The target is a STAS/SEC14 domain-containing protein from Pontibacter korlensis.

Target sequence: MLPSETTLSYHLDLARRTIFSGWRSQTESEAYRGGMLQVADLISKNHIEYWLYNASKFTAPDLSDQAWTLEVLGPLLAETELKKIAVLVPEDVFLQAVAEGVRSKAENIFYGKIIMENFLDQQSAEDWLLSGS

Starting minibinder sequence: DKELESIIEAFEEALNLFIKFVFEFFEKSEKSPVTPEEFKEFRENVKDYIDILDNILDIYEKYLEKLAKQ

Backbone model:
């Protein structure tokens, strides 16, 4: 039983070039980073253009995991065909504020190539993510 | 008002974490010299906490805008 191996959940809708991902449980840094690298690999190999990331039940990673995400994962995603990321954030106001910080910094990495938006509601996220597709 | 209470609680939580982080850094620095690299990391983390606090204030501002429309 290694929680890191079983914590990532994902679903591919290849007809719409979309990946849905989330977490089954709270994750440690190793599982978080491993899961995010797996998603980046899936995005690259399957020519994914749209990513719905469900972080609504996930506690924010520590500051080093946030830095890792922006400094390592961000550039990897910028080399893929990804166009839009919709993030489902927790209802907790503190965690919403943390997520907005990540979103704002990601814009500096993507330069408009990938658009990232945060949502509290699944339907709103899906509507935005897949509008015009 | 539960929405306002949630905003205040989030700000207090973020502020307390920030204060603890700063205190721990300076307490450590009194025991041994901080390297330039360690100080650079500290400055970046301070910016992150300030950004979180500011994002909570953005949420509060939107709450006030909703009240103004009533």
């Amino acid at each position: 039983m290694l929680p890191s191996e079983t914590t990532l959940s994902y679903h591919l809708d290849l007809a719409r070039r979309t990946i849905f991902s989330g977490w089954r449980s709270q994750t440690e840094s190793e599982a978080y980073r491993g899961g995010m690298l797996q998603v980046a690999d899936l995005i690259s190999k399957n020519h994914i253009e749209y990513w719905l990331y469900n972080a609504s039940k996930f506690t924010a990673p520590d500051l080093s995991d946030q830095a890792w995400t922006l400094e390592v994962l961000g550039p990897l995603l910028a080399e893929t065909e990804l166009k839009k990321i919709a993030v489902l954030v927790p209802e907790d106001v503190f965690l919403q504020a943390v997520a907005e910080g990540v979103r704002s910094k990601a814009e500096n990495i993507f330069y408009g190539k990938i658009i990232m938006e945060n949502f509290l509601d699944q339907q709103s996220a899906e509507d935005w993510l897949l509008s015009g597709s | 008002d539960k929405e306002l209470e949630s905003i205040i609680e989030a700000f207090e939580e973020a502020l307390n974490l920030f204060i603890k982080f700063v205190f721990e850094f300076f307490e450590k620095s009194e025991k041994s010299p901080v390297t330039p690299e360690e100080f650079k990391e500290f400055r970046e983390n301070v910016k992150d906490y300030i950004d979180i606090l500011d994002n909570i204030l953005d949420i509060y501002e939107k709450y006030l805008e909703k009240l103004a429309k009533q």

All structures and binding outcomes described here are computational predictions, and none has been measured.

## Round 1

The binder mutation p.Ile52Gln is expected to reduce affinity sharply. Ile52, in the second helix, packs against target Phe94 and Val98, whereas the glutamine variant cannot be placed reliably on the target. A polar amide is probably a poor partner for these hydrophobic side chains. The starting design remains the parent sequence.

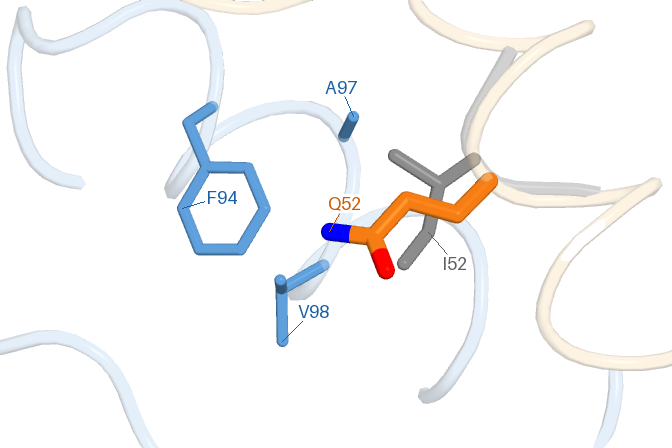
Binder p.Ile52Gln is shown near target Phe94, Ala97 and Val98, with the old side chain gray, the new one orange and target residues blue. These views use one predicted model apiece and draw its polar contacts as dashes; only those that persist from model to model count as bonds in the text.

## Round 2

The pair p.Leu17Phe + p.Ile52Ser is predicted to be very harmful. In the parent sequence, Leu17 of the first helix and Ile52 both rest on target Phe94, but the variant has no dependable binding mode. Losing the hydrophobic side chain at position 52 could account for this, although the phenylalanine may also contribute. Both mutations are discarded.

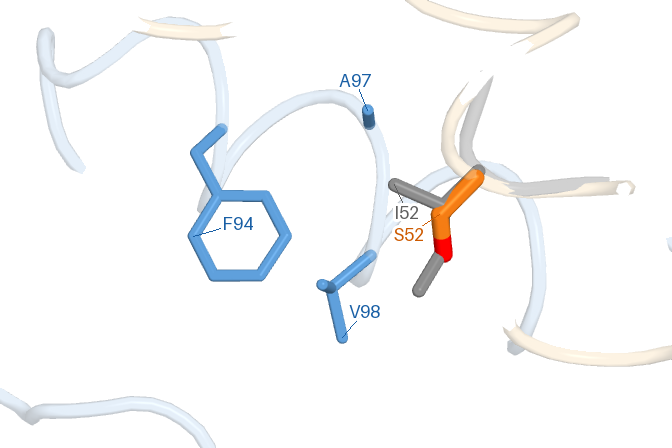
Binder p.Ile52Ser is shown with target Phe94, Ala97 and Val98.

## Round 3

The combination p.Ile7Leu + p.Asn45Phe is inferior by the score. Binder Ile7, in the first helix, only grazes target Val93, and leucine makes no lasting contact. In the second helix, Phe45 lies against target Leu63 and Ser64, where asparagine merely brushed Leu63. Binder Ile59 also reaches target Ala97. These added contacts do not explain the decline, and neither mutation is kept.

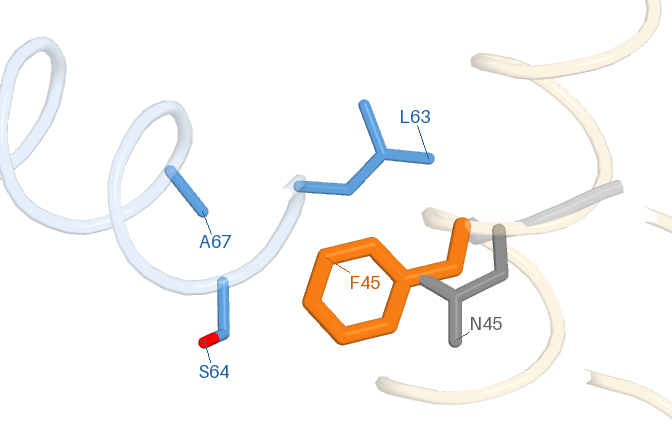
Binder p.Asn45Phe is shown beside target Leu63, Ser64 and Ala67.

## Round 4

Together, p.Tyr49Val + p.Ile52Leu are predicted to be harmless but bring no gain. Valine at binder position 49, in the second helix, loses the tyrosine's contact with target Leu63. Leu52 retains target Phe94 and Val98 and adds Ala97.

Elsewhere, binder Ile7 and Phe21 pick up target Val93 and Leu63, respectively, while binder Ala14 and Leu17 lose target Phe94 and binder Ile56 loses target Ala97. The gains and losses may cancel, with leucine preserving the hydrophobic character of position 52. The parent sequence is unchanged.

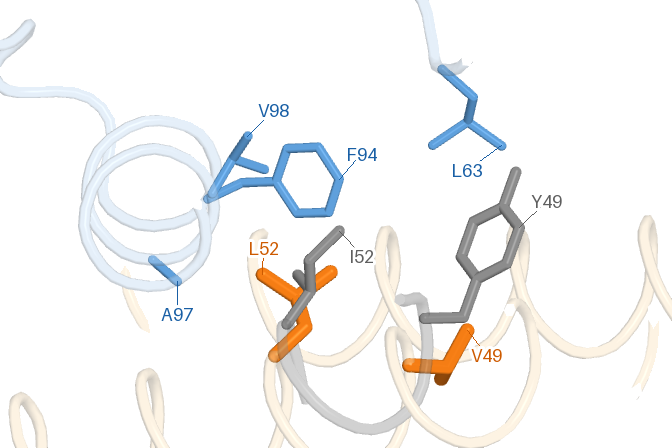
Binder p.Tyr49Val + p.Ile52Leu are shown with target Leu63, Phe94, Ala97 and Val98.

## Round 5

Introducing p.Glu13Lys + p.Ile59Phe is expected to enhance affinity. Lysine at position 13, in the first helix, keeps the contact with target Phe94 and removes a negative charge close to target Asp92. At position 59, in the second helix, isoleucine touches only target Val93, while phenylalanine extends across Val93, Gln96 and Ala97. Reduced repulsion and broader packing are both plausible causes, which this round cannot separate. The double mutant becomes the parent sequence.

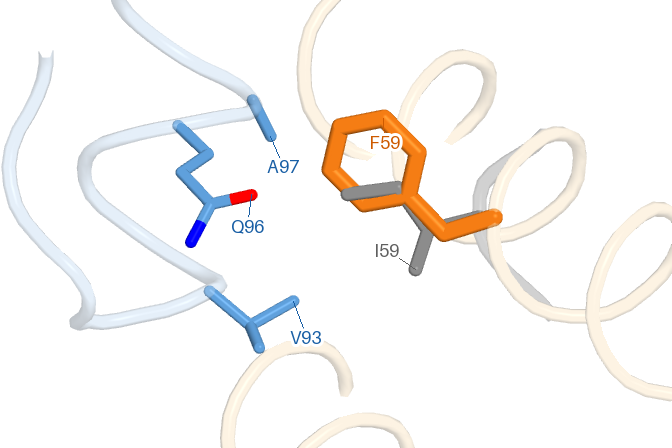
Binder p.Ile59Phe is shown against target Val93, Gln96 and Ala97.

## Round 6

With p.Ala10Val + p.Phe59His, predicted affinity falls steeply. Binder Ala10, in the first helix, sits against target Val93 and Phe94, and Phe59 covers the adjacent surface, but no convincing complex emerges for the variant. Valine may crowd a close contact, or the more polar histidine ring may suit this largely nonpolar patch poorly. Neither mutation is retained.

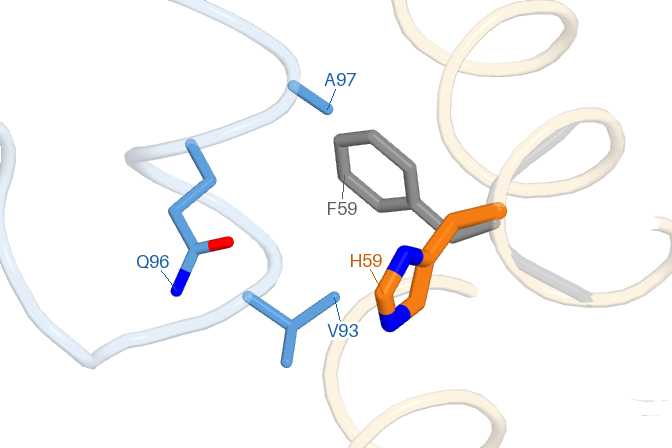
Binder p.Phe59His, overlaid on the parent pose, is shown with target Val93, Gln96 and Ala97.

## Round 7

The mutation p.Asp48Leu is expected neither to help nor to hurt. Asp48, in the second helix, forms a salt bridge with target Lys105. Leucine packs against target Leu63 instead, and binder Asp51 takes over the pairing with Lys105. This exchange may explain the neutral result, and the parent sequence keeps Asp48.

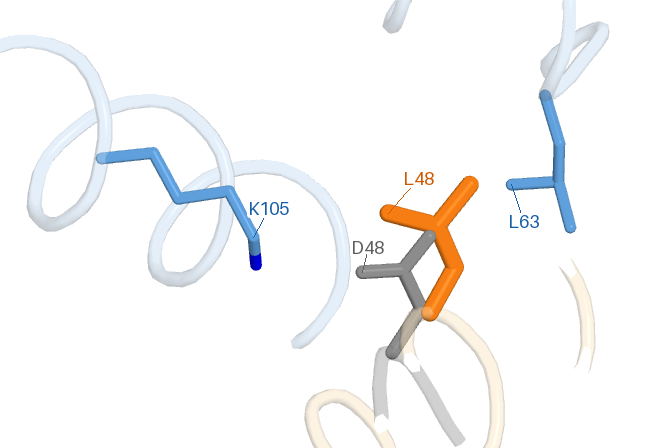
Binder p.Asp48Leu is shown with target Leu63 and Lys105.

## Round 8

The pair p.Ser6Val + p.Phe59Ile is expected to hurt. Valine at binder position 6, in the first helix, settles against target Val93, which serine scarcely reached. Restoring Ile59 preserves its Val93 contact but gives up target Gln96 and Ala97. Because Lys13 is still present, the decline suggests that Phe59 has value of its own, though an effect of Val6 cannot be excluded. The parent sequence stands.

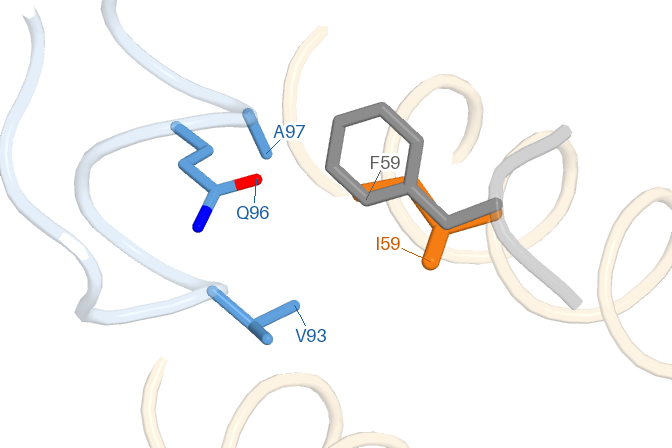
Binder p.Phe59Ile is shown with target Val93, Gln96 and Ala97.

## Round 9

The substitution p.Ala14Ile is predicted to be harmful. Both side chains contact target Phe94 from the first helix, but in the variant, binder Ile52 shifts from target Phe94 to Ala97. The branched isoleucine may disturb the fit of the binder's helices around the aromatic ring. Ala14 is kept.

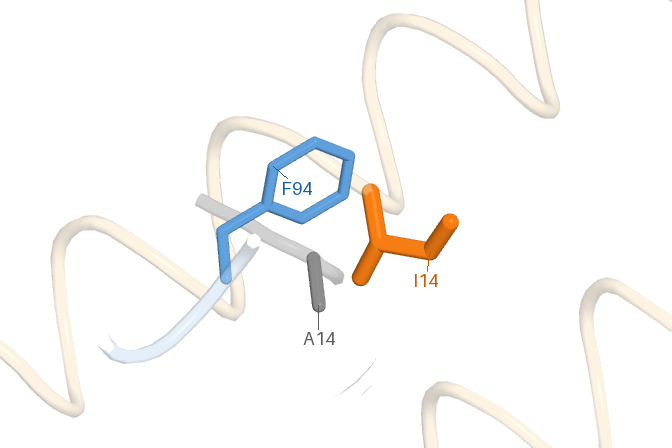
Binder p.Ala14Ile is shown next to target Phe94.

## Round 10

Combining p.Ala14Arg + p.Asn55Asp is expected to hurt greatly. In the parent sequence, Ala14 touches target Phe94, while Asn55 of the second helix hydrogen-bonds to the backbone of target Ala97 and packs against Ala97 and Glu100. The variant's position on the target is uncertain.

Arginine would bring a charge to a hydrophobic contact. Aspartate lacks asparagine's hydrogen-bond donor and would place a negative charge near target Glu100. Either could be responsible, and both are dropped.

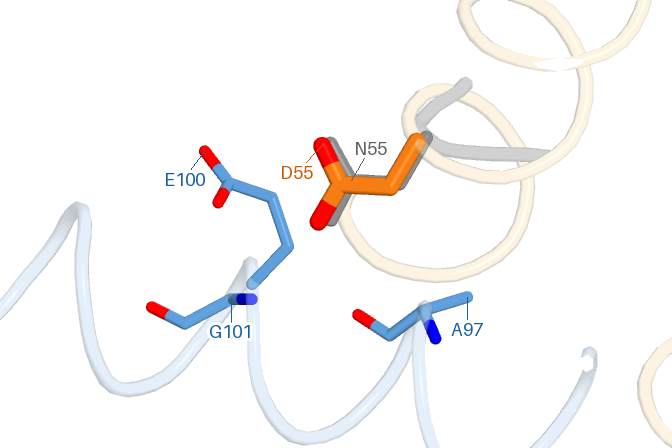
Binder p.Asn55Asp, superimposed on the parent pose, is shown with target Ala97, Glu100 and Gly101.

## Round 11

The variant p.Asp48Thr is superior by the score. Threonine replaces the salt bridge to target Lys105 with a hydrogen bond and also packs against target Leu63. With a hydroxyl and a methyl group, it can apparently serve both neighbors, whereas aspartate and leucine each engage only one in this background. Thr48 joins Lys13 and Phe59 in the parent sequence.

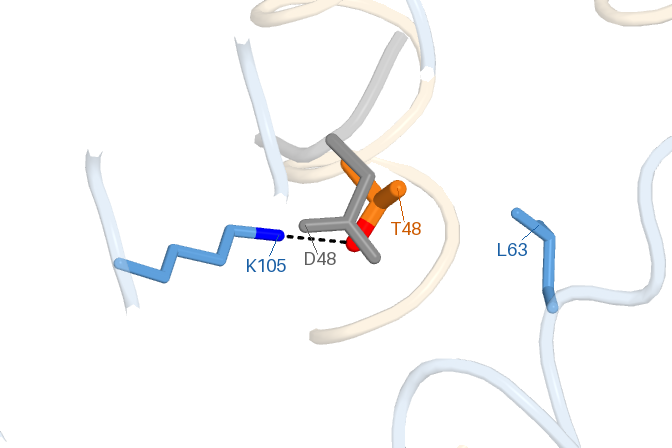
Binder p.Asp48Thr is shown with target Leu63 and Lys105.

## Round 12

The pair p.Pro33Lys + p.Glu44Ser leaves predicted affinity essentially unchanged. Binder position 33 lies in a loop and position 44 in the second helix. Neither contacts the target consistently before or after mutation, which probably explains the indifference. The mutations are not carried forward.

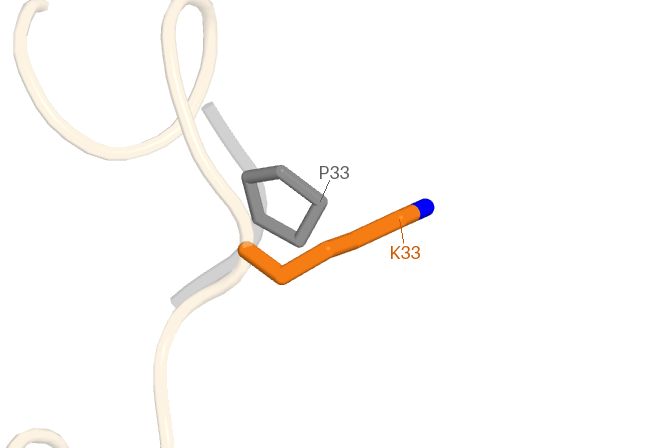
Binder p.Pro33Lys is shown, with no target residue near enough to draw.

## Round 13

The mutation p.Asn16Gly is predicted to be harmless, with no benefit. Neither residue at this first-helix position makes a persistent contact with the target. Glycine generally destabilizes helices, but no such cost is evident here. The parent sequence retains Asn16.

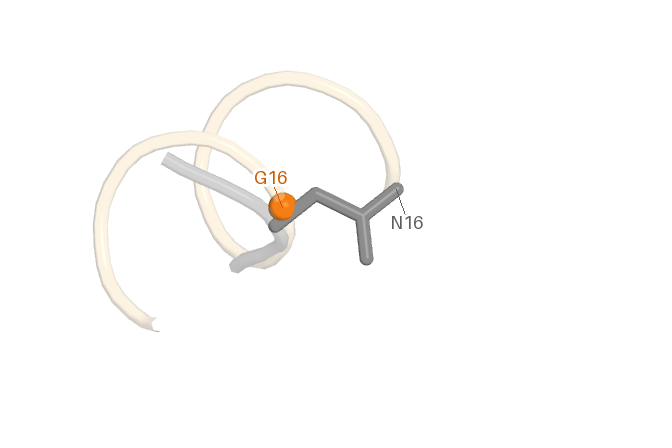
Binder p.Asn16Gly is shown, with no target residue in drawing range.

## Round 14

The substitution p.Ala14Met is expected to reduce affinity substantially. Methionine contacts target Phe94 just as alanine does, so the contacts do not account for the loss. Hydrophobic character alone is evidently insufficient at this position, and alanine stays.

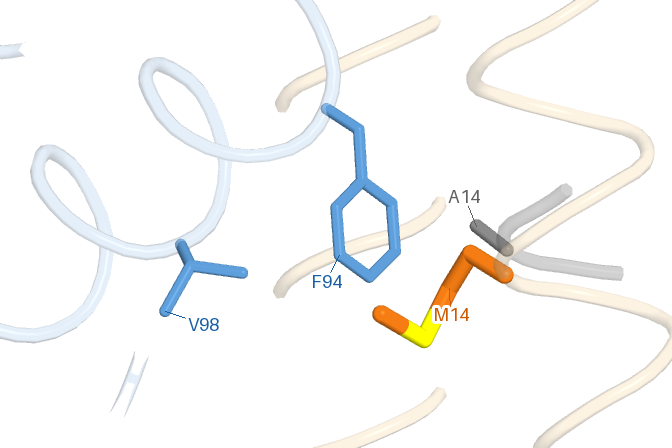
Binder p.Ala14Met is shown with target Phe94 and Val98.

## Round 15

By the score, p.Ala14Phe is on a par with the parent sequence. Phenylalanine maintains the contact with target Phe94. Binder Lys13 and Leu17 gain contacts with target Asp92 and Pro61, respectively, while binder Ile56 loses target Ala97.

Since this large ring is tolerated where isoleucine and methionine are not, size alone cannot explain position 14. Side-chain shape and the accompanying rearrangement may matter more. The mutation is not adopted.

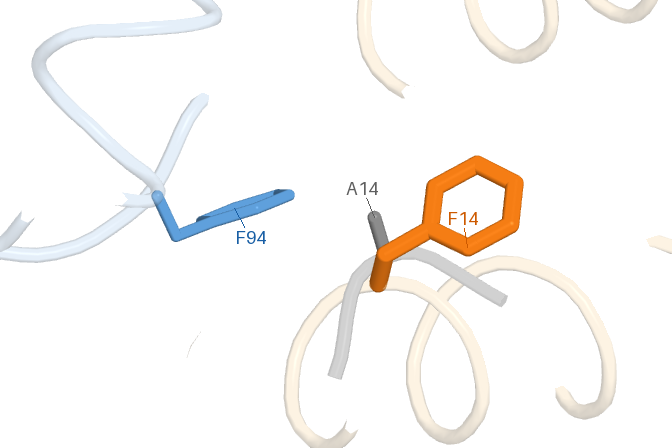
Binder p.Ala14Phe is shown beside target Phe94.

## Round 16

The combination p.Asn55Asp + p.Ile56Lys is predicted to be severely harmful. Asn55 and Ile56, neighbors in the second helix, both rest on target Ala97, and the variant yields no trustworthy placement. Aspartate may forfeit the backbone hydrogen bond and repel target Glu100, while lysine would put a charge against a nonpolar surface. Both variants containing Asp55 fare badly, but neither isolates it. The parent sequence is retained.

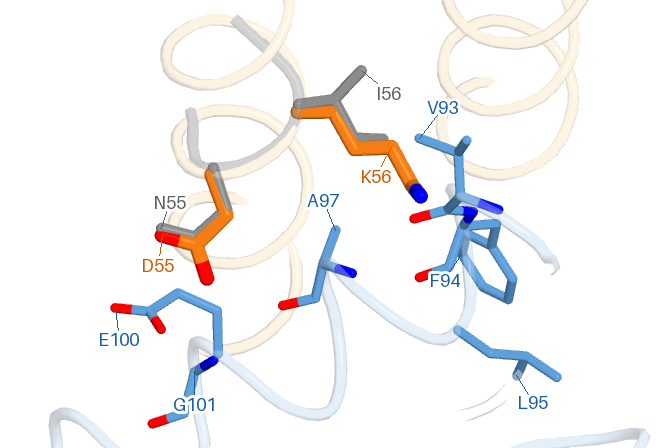
Binder p.Asn55Asp + p.Ile56Lys, overlaid on the parent pose, are shown with target Val93, Phe94, Leu95, Ala97, Glu100 and Gly101.

## Final design and target preferences

The best design, from round 11, carries p.Glu13Lys + p.Asp48Thr + p.Ile59Phe. Its interface is modelled with confidence, and its predicted affinity is far higher than that of the starting design.

Final sequence: DKELESIIEAFEKALNLFIKFVFEFFEKSEKSPVTPEEFKEFRENVKTYIDILDNILDFYEKYLEKLAKQ

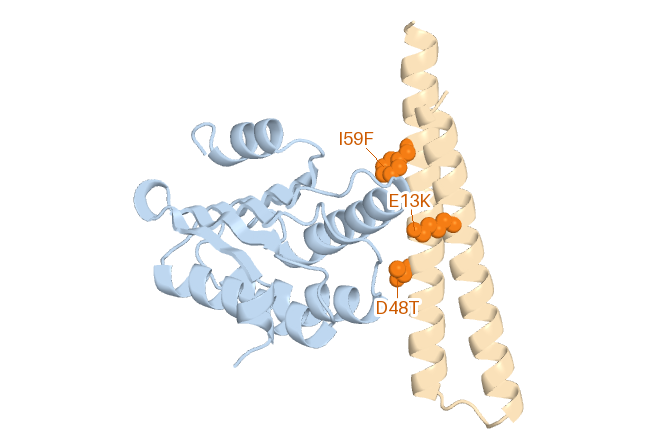
The final complex is shown with the target pale blue, the binder pale orange and side chains that differ from the start as orange spheres.

The predictions favor close, largely hydrophobic packing around target Val93, Phe94, Ala97 and Val98. Binder Ala10, Ala14, Leu17 and Ile52 surround Phe94, with Ile56 on Ala97 and Phe59 spanning Val93, Gln96 and Ala97. Position 52 appears to need an aliphatic residue such as isoleucine or leucine. At position 14, alanine serves well and phenylalanine is tolerated.

Around this patch, the favored binder residues are Lys13 near target Asp92, Asn55 bonding to the target Ala97 backbone, and Thr48 linking target Lys105 with Leu63, which binder Asn45 and Tyr49 also contact. Of the retained mutations, only Thr48 has a predicted benefit shown in isolation.

The predictions argue against isoleucine or methionine at position 14 and polar residues at position 52. Less certainly, because the evidence comes from paired mutations, they disfavor Val10, His59, charges at positions 14 and 56, and acidic residues facing target Asp92 or Glu100.